A phenylalanine on a helix of the target, an MPN domain-containing protein from unclassified Acidobacteriota, sits at the center of the site covered by this 72-residue minibinder. All structures and binding outcomes here are computed rather than measured.

Target sequence: MKNSSTGIRVARAAIDAVVAHARAAAPDECCGLLIGTTDDIVAARPAWNAADDARRRYVVDPKDHFDGRRDARARGLEVVGFYHSHPRSPAAPSETDRAEASYDDYLYLIVGLAAEPPQVACFRLERGNFLEVPFVTVA

Starting binder: MRTKEENKEFFKKADKKVEYYKGISPKLAKQFKKAVDIDKEQSEKGEDEAEDFEIIAKPIMKKLRPKEKLQQ

Modelled complex:
Amino acid sequence: MKNSSTGIRVARAAIDAVVAHARAAAPDECCGLLIGTTDDIVAARPAWNAADDARRRYVVDPKDHFDGRRDARARGLEVVGFYHSHPRSPAAPSETDRAEASYDDYLYLIVGLAAEPPQVACFRLERGNFLEVPFVTVA
Amino acid sequence: MRTKEENKEFFKKADKKVEYYKGISPKLAKQFKKAVDIDKEQSEKGEDEAEDFEIIAKPIMKKLRPKEKLQQ
């Protein structure tokens, strides 16, 4: 039996890439894909934020999403989740995040730039509810 | 994986949705059409990516539907 509330491991390079992307995109939200296996995020793949209001929401560009899934499979990996940033708010799901989240059983890594250093938190969407998942950063 | 017959019907319905969505948000309809076009191209190459389209298109379609119809 797999306990989905068990913590996950996140590669340091993936965290660094997500934070760098968030800083470069501010004041817009950035977004992208989390690549790995069941309990391991090994890489972050940036995506174009195709939202019509990128300051307040995100839409992962469809081509980047297709390419990310294809490329992950070629490496024996998978898309295990998504990340996005909050340029001026905490690393917690917003009302918009809760209303628009569509990917049950996927991980969501949120970077909050309201704090320095940036706050990073991870959630799993289970039956429409974000449940925080503890993680450790690994080399 | 969709069969040839399932693909034909699926893309016919998807093309109709593109036209409908243009009346709601041309920008989001363009993103939906992009996902449809990529899926068509992959299907023509014999790649088994049908489930990817459903996953990728889902949040775009959600943004194109009134989610808060009960606010009225």

That phenylalanine, F66, is surrounded by binder I38 and Q42 from helix 2 and D52, F53 and I56 from helix 3. Helix 3 continues past target Y103 toward E100. Mutations always refer to the binder, and each trial is compared with the reference, the best design so far, initially the starting binder.

## Trial 1: D52W+I55Y

With D52W+I55Y on the binder, predicted binding goes down. In the reference, binder D52 forms a salt bridge with target R73, while I55 lies against target R69 and Y103. Two large aromatic rings may crowd this part of helix 3, but the variant has no reliable placement in which to check.

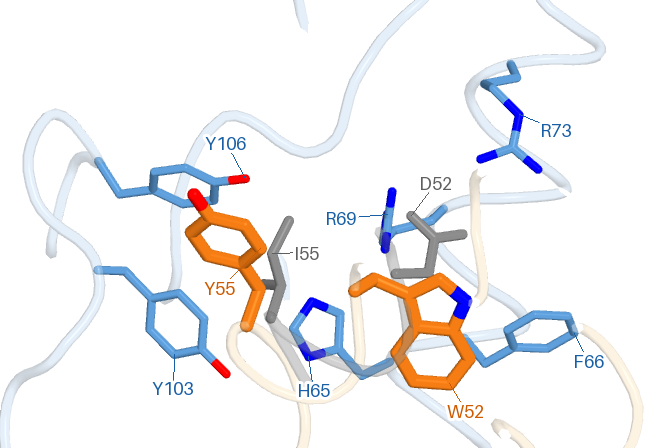
D52W and I55Y near target F66, R69, R73 and Y103, with old side chains gray, new ones orange and target residues blue. Each close-up shows one of several predicted models, with close polar atoms joined by dashes; a bond that most other predictions lack is treated as absent in the text.

## Trial 2: D39Q+K67V

D39Q+K67V is predicted to be about equivalent to the reference and is not kept. Binder position 39 only grazes target F66 as either residue, and position 67, in helix 4, makes no lasting contact. Both appear peripheral.

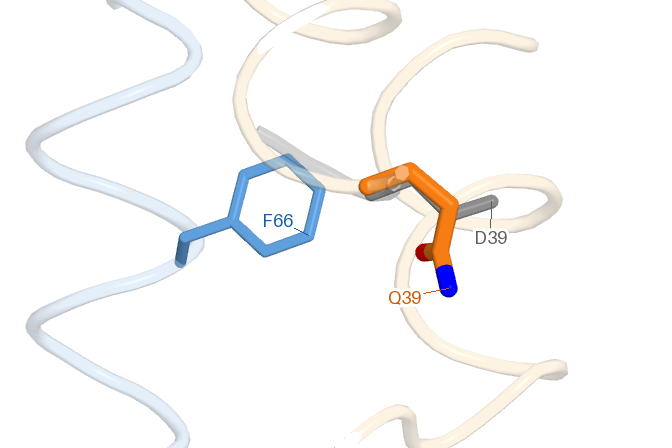
D39Q beside target F66.

## Trial 3: I56A+P59I

The computed outcome of I56A+P59I is a loss of binding. Binder I56 normally nestles among target P62, H65 and F66, and P59 rests on target Y103. Alanine would leave much of the first space empty, though the variant's pose is uncertain and either mutation could be responsible.

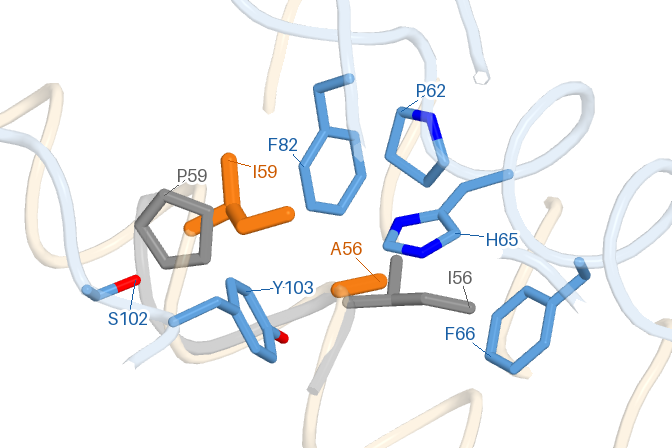
I56A and P59I with target P62, H65, F66 and Y103.

## Trial 4: D52E+I56E

D52E+I56E is a predicted impairment. D52E preserves the charge that pairs with target R73, whereas I56E puts a carboxylate where the reference has nonpolar packing. The cost of burying that charge is a plausible cause, but the new contacts cannot be assigned.

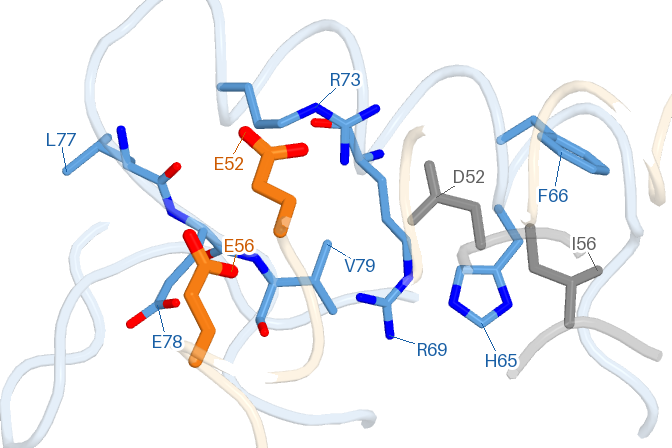
D52E and I56E, laid onto the reference pose, near target H65, F66, R69 and R73.

## Trial 5: I38E+D52S

When I38E+D52S is modeled, the complex is destabilized. Binder I38 lies against target K63 and F66 in the reference. Glutamate is less suited to covering an aromatic ring, and serine cannot replace the salt bridge to target R73. Both may matter, although no dependable pose emerges.

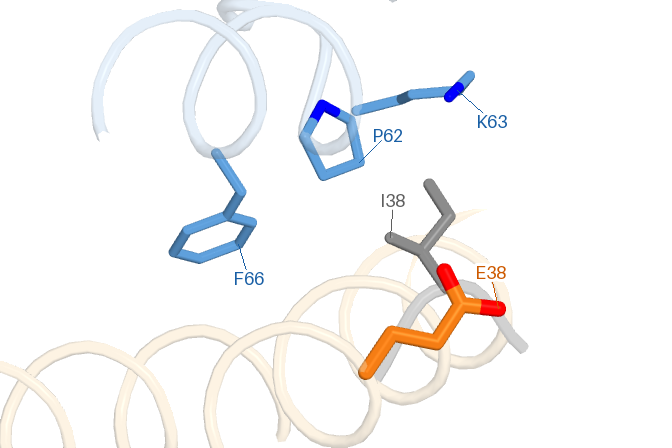
I38E with target P62, K63 and F66.

## Trial 6: I56S+K63F

With I56S+K63F, the binder is expected to hold the target less firmly, and its placement becomes unclear. Serine removes most of the hydrophobic bulk at position 56. Binder K63 touches target V59 and pairs with target E100, a charge interaction that phenylalanine cannot supply.

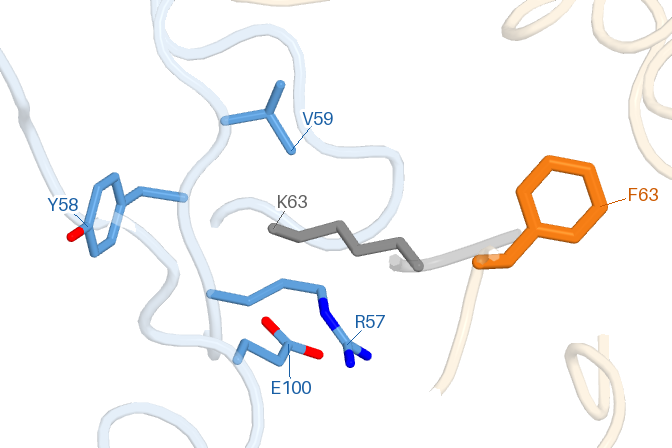
K63F, laid onto the reference pose, near target R57, Y58, V59 and E100.

## Trial 7: Q31L+Q42V

With Q31L+Q42V on the binder, predicted binding rises sharply, and this variant becomes the reference. Both positions are in helix 2. Binder Q31 touches target A50 and P62, while L31 keeps only A50; V42 meets target F66 as the glutamine did.

Elsewhere, binder E49 gains contact with F66 as binder D52 loses it. Binder A35 leaves target P62, and binder K62 loses a hydrogen bond to the target A99 backbone. The gain may reflect the character of the contacts, since nonpolar side chains shed water more readily than amides do. Neither mutation can be credited alone.

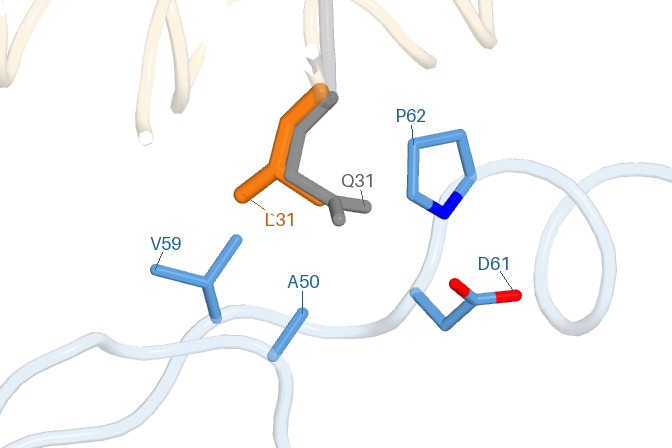
Q31L with target A50, V59, D61 and P62.

## Trial 8: K34L+I55E

K34L+I55E is predicted to be far weaker than the new reference. Leucine cannot maintain binder K34's salt bridge to target D61, and glutamate replaces the hydrophobic side chain lying on target R69 and Y103. With no trustworthy pose, the two effects remain entangled.

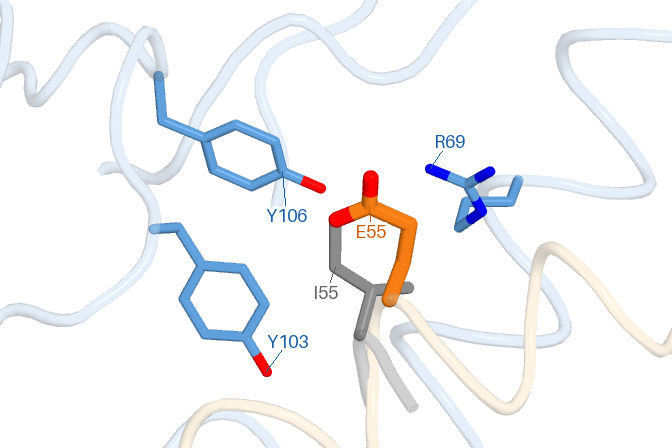
I55E with target R69, Y103 and Y106.

## Trial 9: K34E+K63L

The computed outcome of K34E+K63L is no real change in binding, so the reference stays. Binder E34 now faces a like charge in target D61, and L63 touches target E100 without a salt bridge. Binder L31 gains contact with target P62, and binder K62 regains its hydrogen bond to A99, which may compensate. Both lysine salt bridges look dispensable, pointing toward I55E as the likelier problem in trial 8.

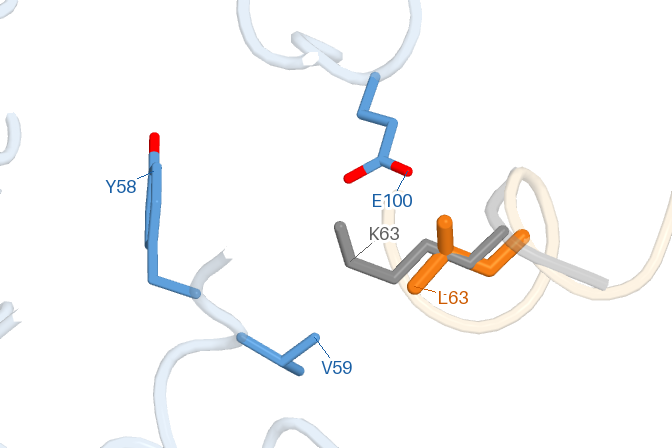
K63L with target Y58, V59 and E100.

## Trial 10: E49Q+I56Q

E49Q+I56Q is a severe predicted impairment. Binder E49, in the loop before helix 3, and I56 both touch target F66 in the reference. The variant cannot be placed with confidence, but a polar amide at 56 would plausibly suit that nonpolar surface poorly.

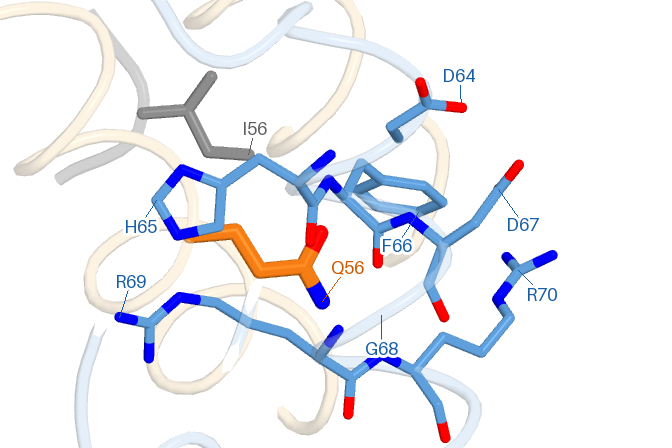
I56Q, laid onto the reference pose, near target H65, F66, R69 and R70.

## Trial 11: E49I+I60V

When E49I+I60V is modeled, the complex is greatly destabilized. Binder I49 still meets target F66. Binder I60 only brushes target P62, V60 makes no stable contact, and binder K63 loses touch with target V59. These small changes do not explain so large a drop.

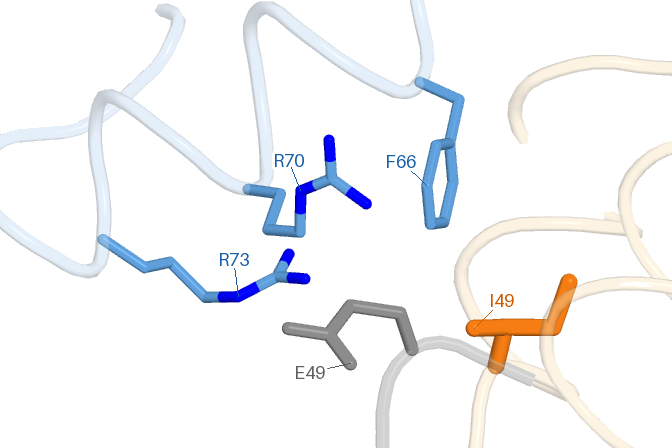
E49I with target F66, R70 and R73.

## Trial 12: E49D+I56N

With E49D+I56N, the binder is expected to hold the target much less firmly. Binder D49 forms a salt bridge with target R73, and N56 hydrogen-bonds to the target P62 backbone while still touching H65. However, both positions let go of target F66. Although binder D52 now touches the ring, the new polar bonds apparently do not repay the lost packing.

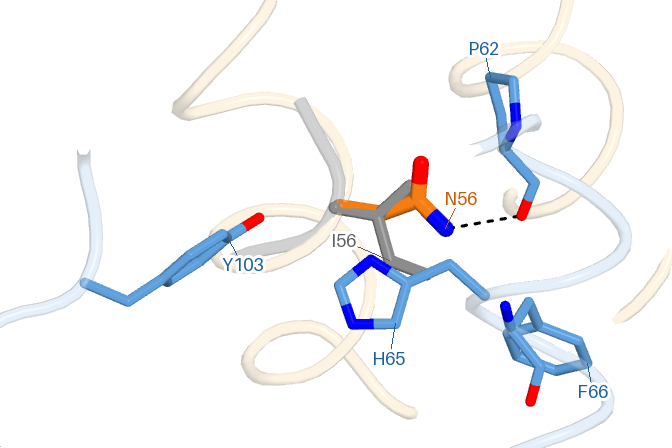
I56N with target P62, H65, F66 and Y103.

## Trial 13: D52V+I56W

With D52V+I56W on the binder, predicted binding falls steeply, leaving no reliable pose. Valine removes the charge paired with target R73. Tryptophan is hydrophobic but may be too large for the space that binder I56 fills among target P62, H65 and F66.

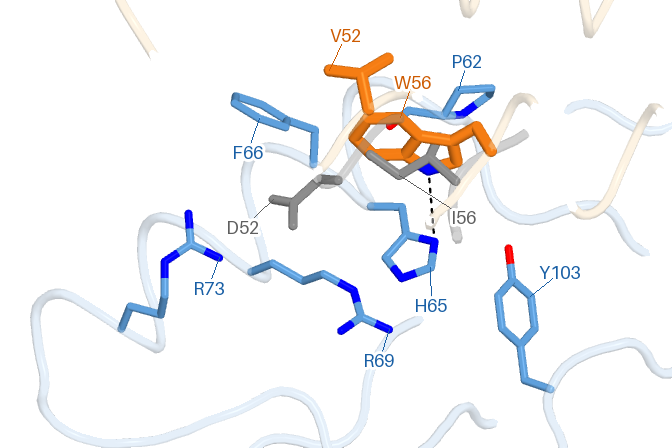
D52V and I56W with target P62, H65, F66 and R73.

## Trial 14: K27E+I38M

K27E+I38M is predicted to be weaker than the reference. Binder E27 gains a salt bridge to target R57 and a hydrogen bond to the backbone of target D52, but sits close to that aspartate's negative charge. Binder M38 keeps target K63 and F66 while losing P62, and several other contacts shift. Either repulsion or altered packing could account for the decline.

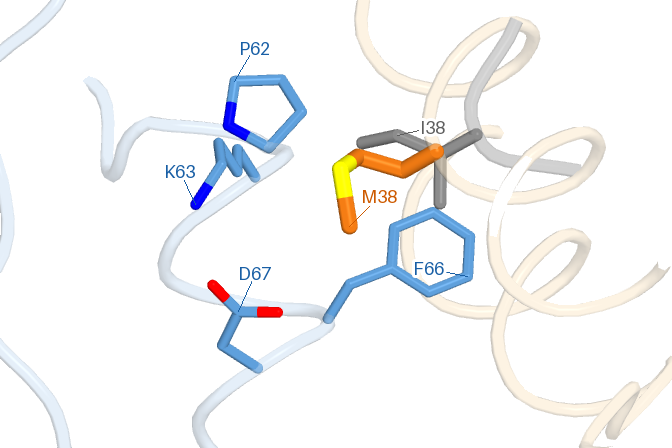
I38M with target P62, K63, F66 and D67.

## Trial 15: E47L+K63R

The computed outcome of E47L+K63R is essentially unchanged binding, and the pair is not kept. The binder's loop loses E47's salt bridge to target R70. Binder R63 preserves the bridge to target E100 but approaches the positive target R57, while binder K62 regains its bond to A99. These effects may be small or may cancel.

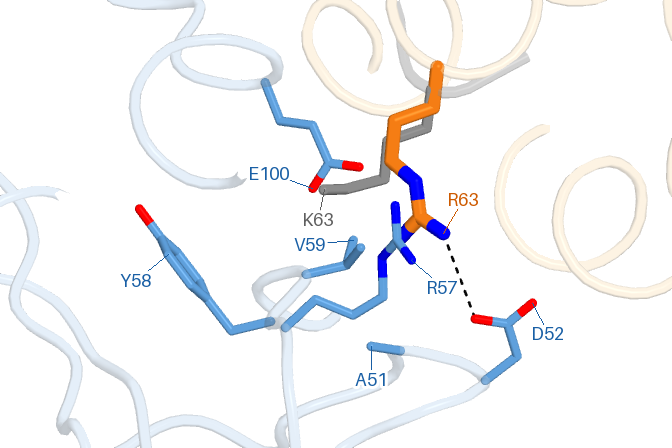
K63R with target R57, V59 and E100.

## Trial 16: D52I+I55F

D52I+I55F is a predicted impairment. Binder F55 retains the packing against target R69 and Y103, along with the backbone hydrogen bond to Y103. Binder I52 trades the salt bridge to target R73 for contact with F66, which binder E49 loses. The missing bridge is a reasonable suspect, though phenylalanine may also fit less well.

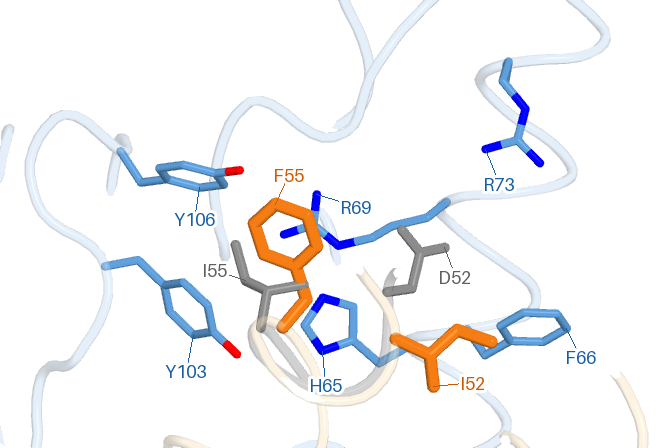
D52I and I55F with target F66, R69, R73 and Y103.

## Trial 17: I38L+K63L

When I38L+K63L is modeled, the complex is about as stable as before, and the reference stays. Binder L38 reproduces isoleucine's contacts with target P62, K63 and F66, suggesting that a similar aliphatic side chain is enough. Binder L63 again gives up target V59 and the E100 salt bridge at no evident net cost.

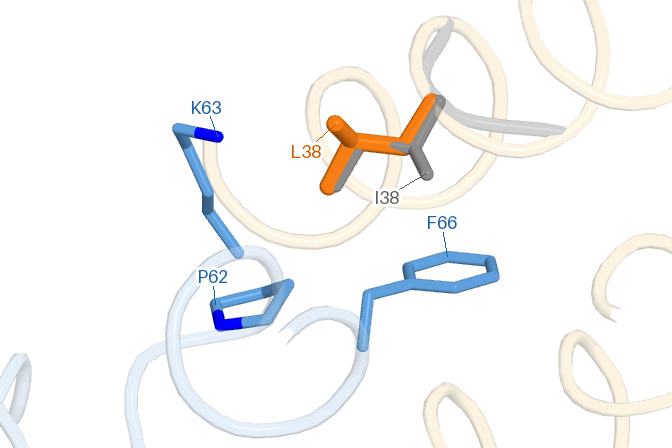
I38L with target P62, K63 and F66.

## Trial 18: I38Q+P59V

With I38Q+P59V, the binder is expected to hold the target far less firmly. Glutamine brings a polar group to a position facing target F66, and valine replaces the compact proline ring against target S102 and Y103. Either could disrupt the fit, but the pose is too uncertain to tell.

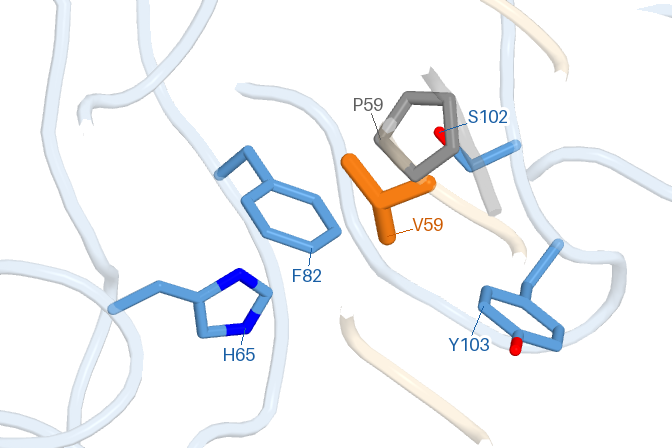
P59V with target H65, F82, S102 and Y103.

## Trial 19: E49L+K63L

With E49L+K63L on the binder, predicted binding goes up, and the variant becomes the reference. Binder L49 reaches target R70 as well as F66, while L63 rests on target E100. Binder D52 adds packing against target F66 and R69, and A35 returns to target P62; binder K34 and I38 leave P62, and V42 leaves F66.

K63L also appears in two neutral pairs, so E49L is the likelier contributor, though it is never tested alone. Isoleucine at 49 fares badly alongside I60V, so hydrophobicity there is no guarantee.

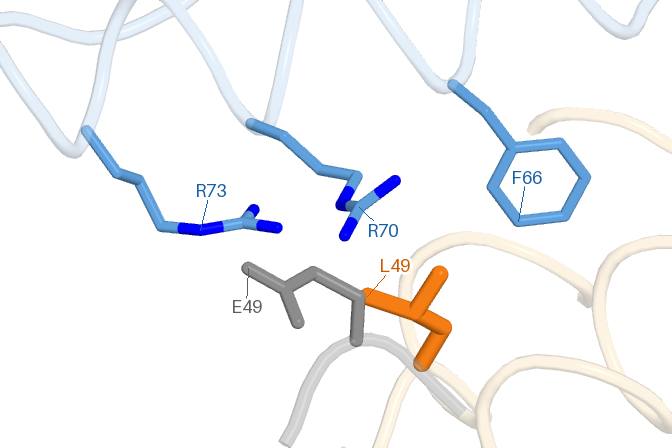
E49L with target F66, R70 and R73.

## The resulting design

The best design overall carries Q31L+Q42V+E49L+K63L. Its interface is confidently modeled, and its predicted binding is far better than the starting binder's.

Final sequence: MRTKEENKEFFKKADKKVEYYKGISPKLAKLFKKAVDIDKEVSEKGEDLAEDFEIIAKPIMKLLRPKEKLQQ

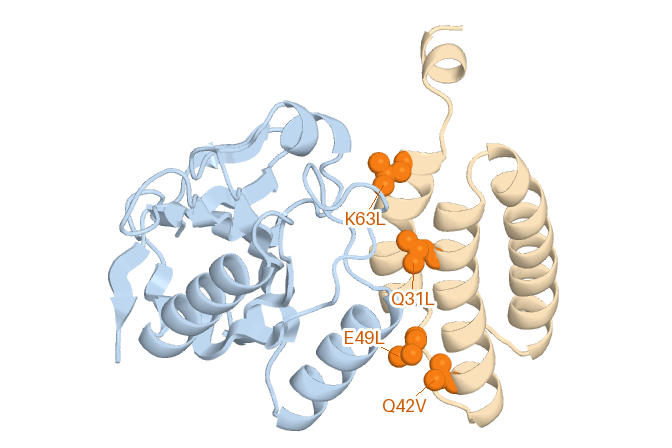
The whole final complex, with the target pale blue, the binder pale orange and side chains that differ from the start as orange spheres.

## What the target wants

The predictions favor medium-sized aliphatic side chains around target F66: isoleucine at binder position 56, isoleucine or leucine at 38, and leucine at 49, alongside the untested F53. They also favor leucine at 31, facing target A50, together with valine at 42. Binder I55 and P59 cover target Y103, and binder D52 pairs with target R73; every variant changing one of these three ranks lower. The salt bridges from binder positions 34, 47 and 63 appear more negotiable.

The predictions argue against polar or charged residues at binder positions 38, 55 and 56, aromatic rings at 55, and much smaller or larger side chains at 56. Since all mutations come in pairs, these preferences are inferences, but together they favor preserving close nonpolar packing on target F66 and Y103 over adding polar bonds at its expense.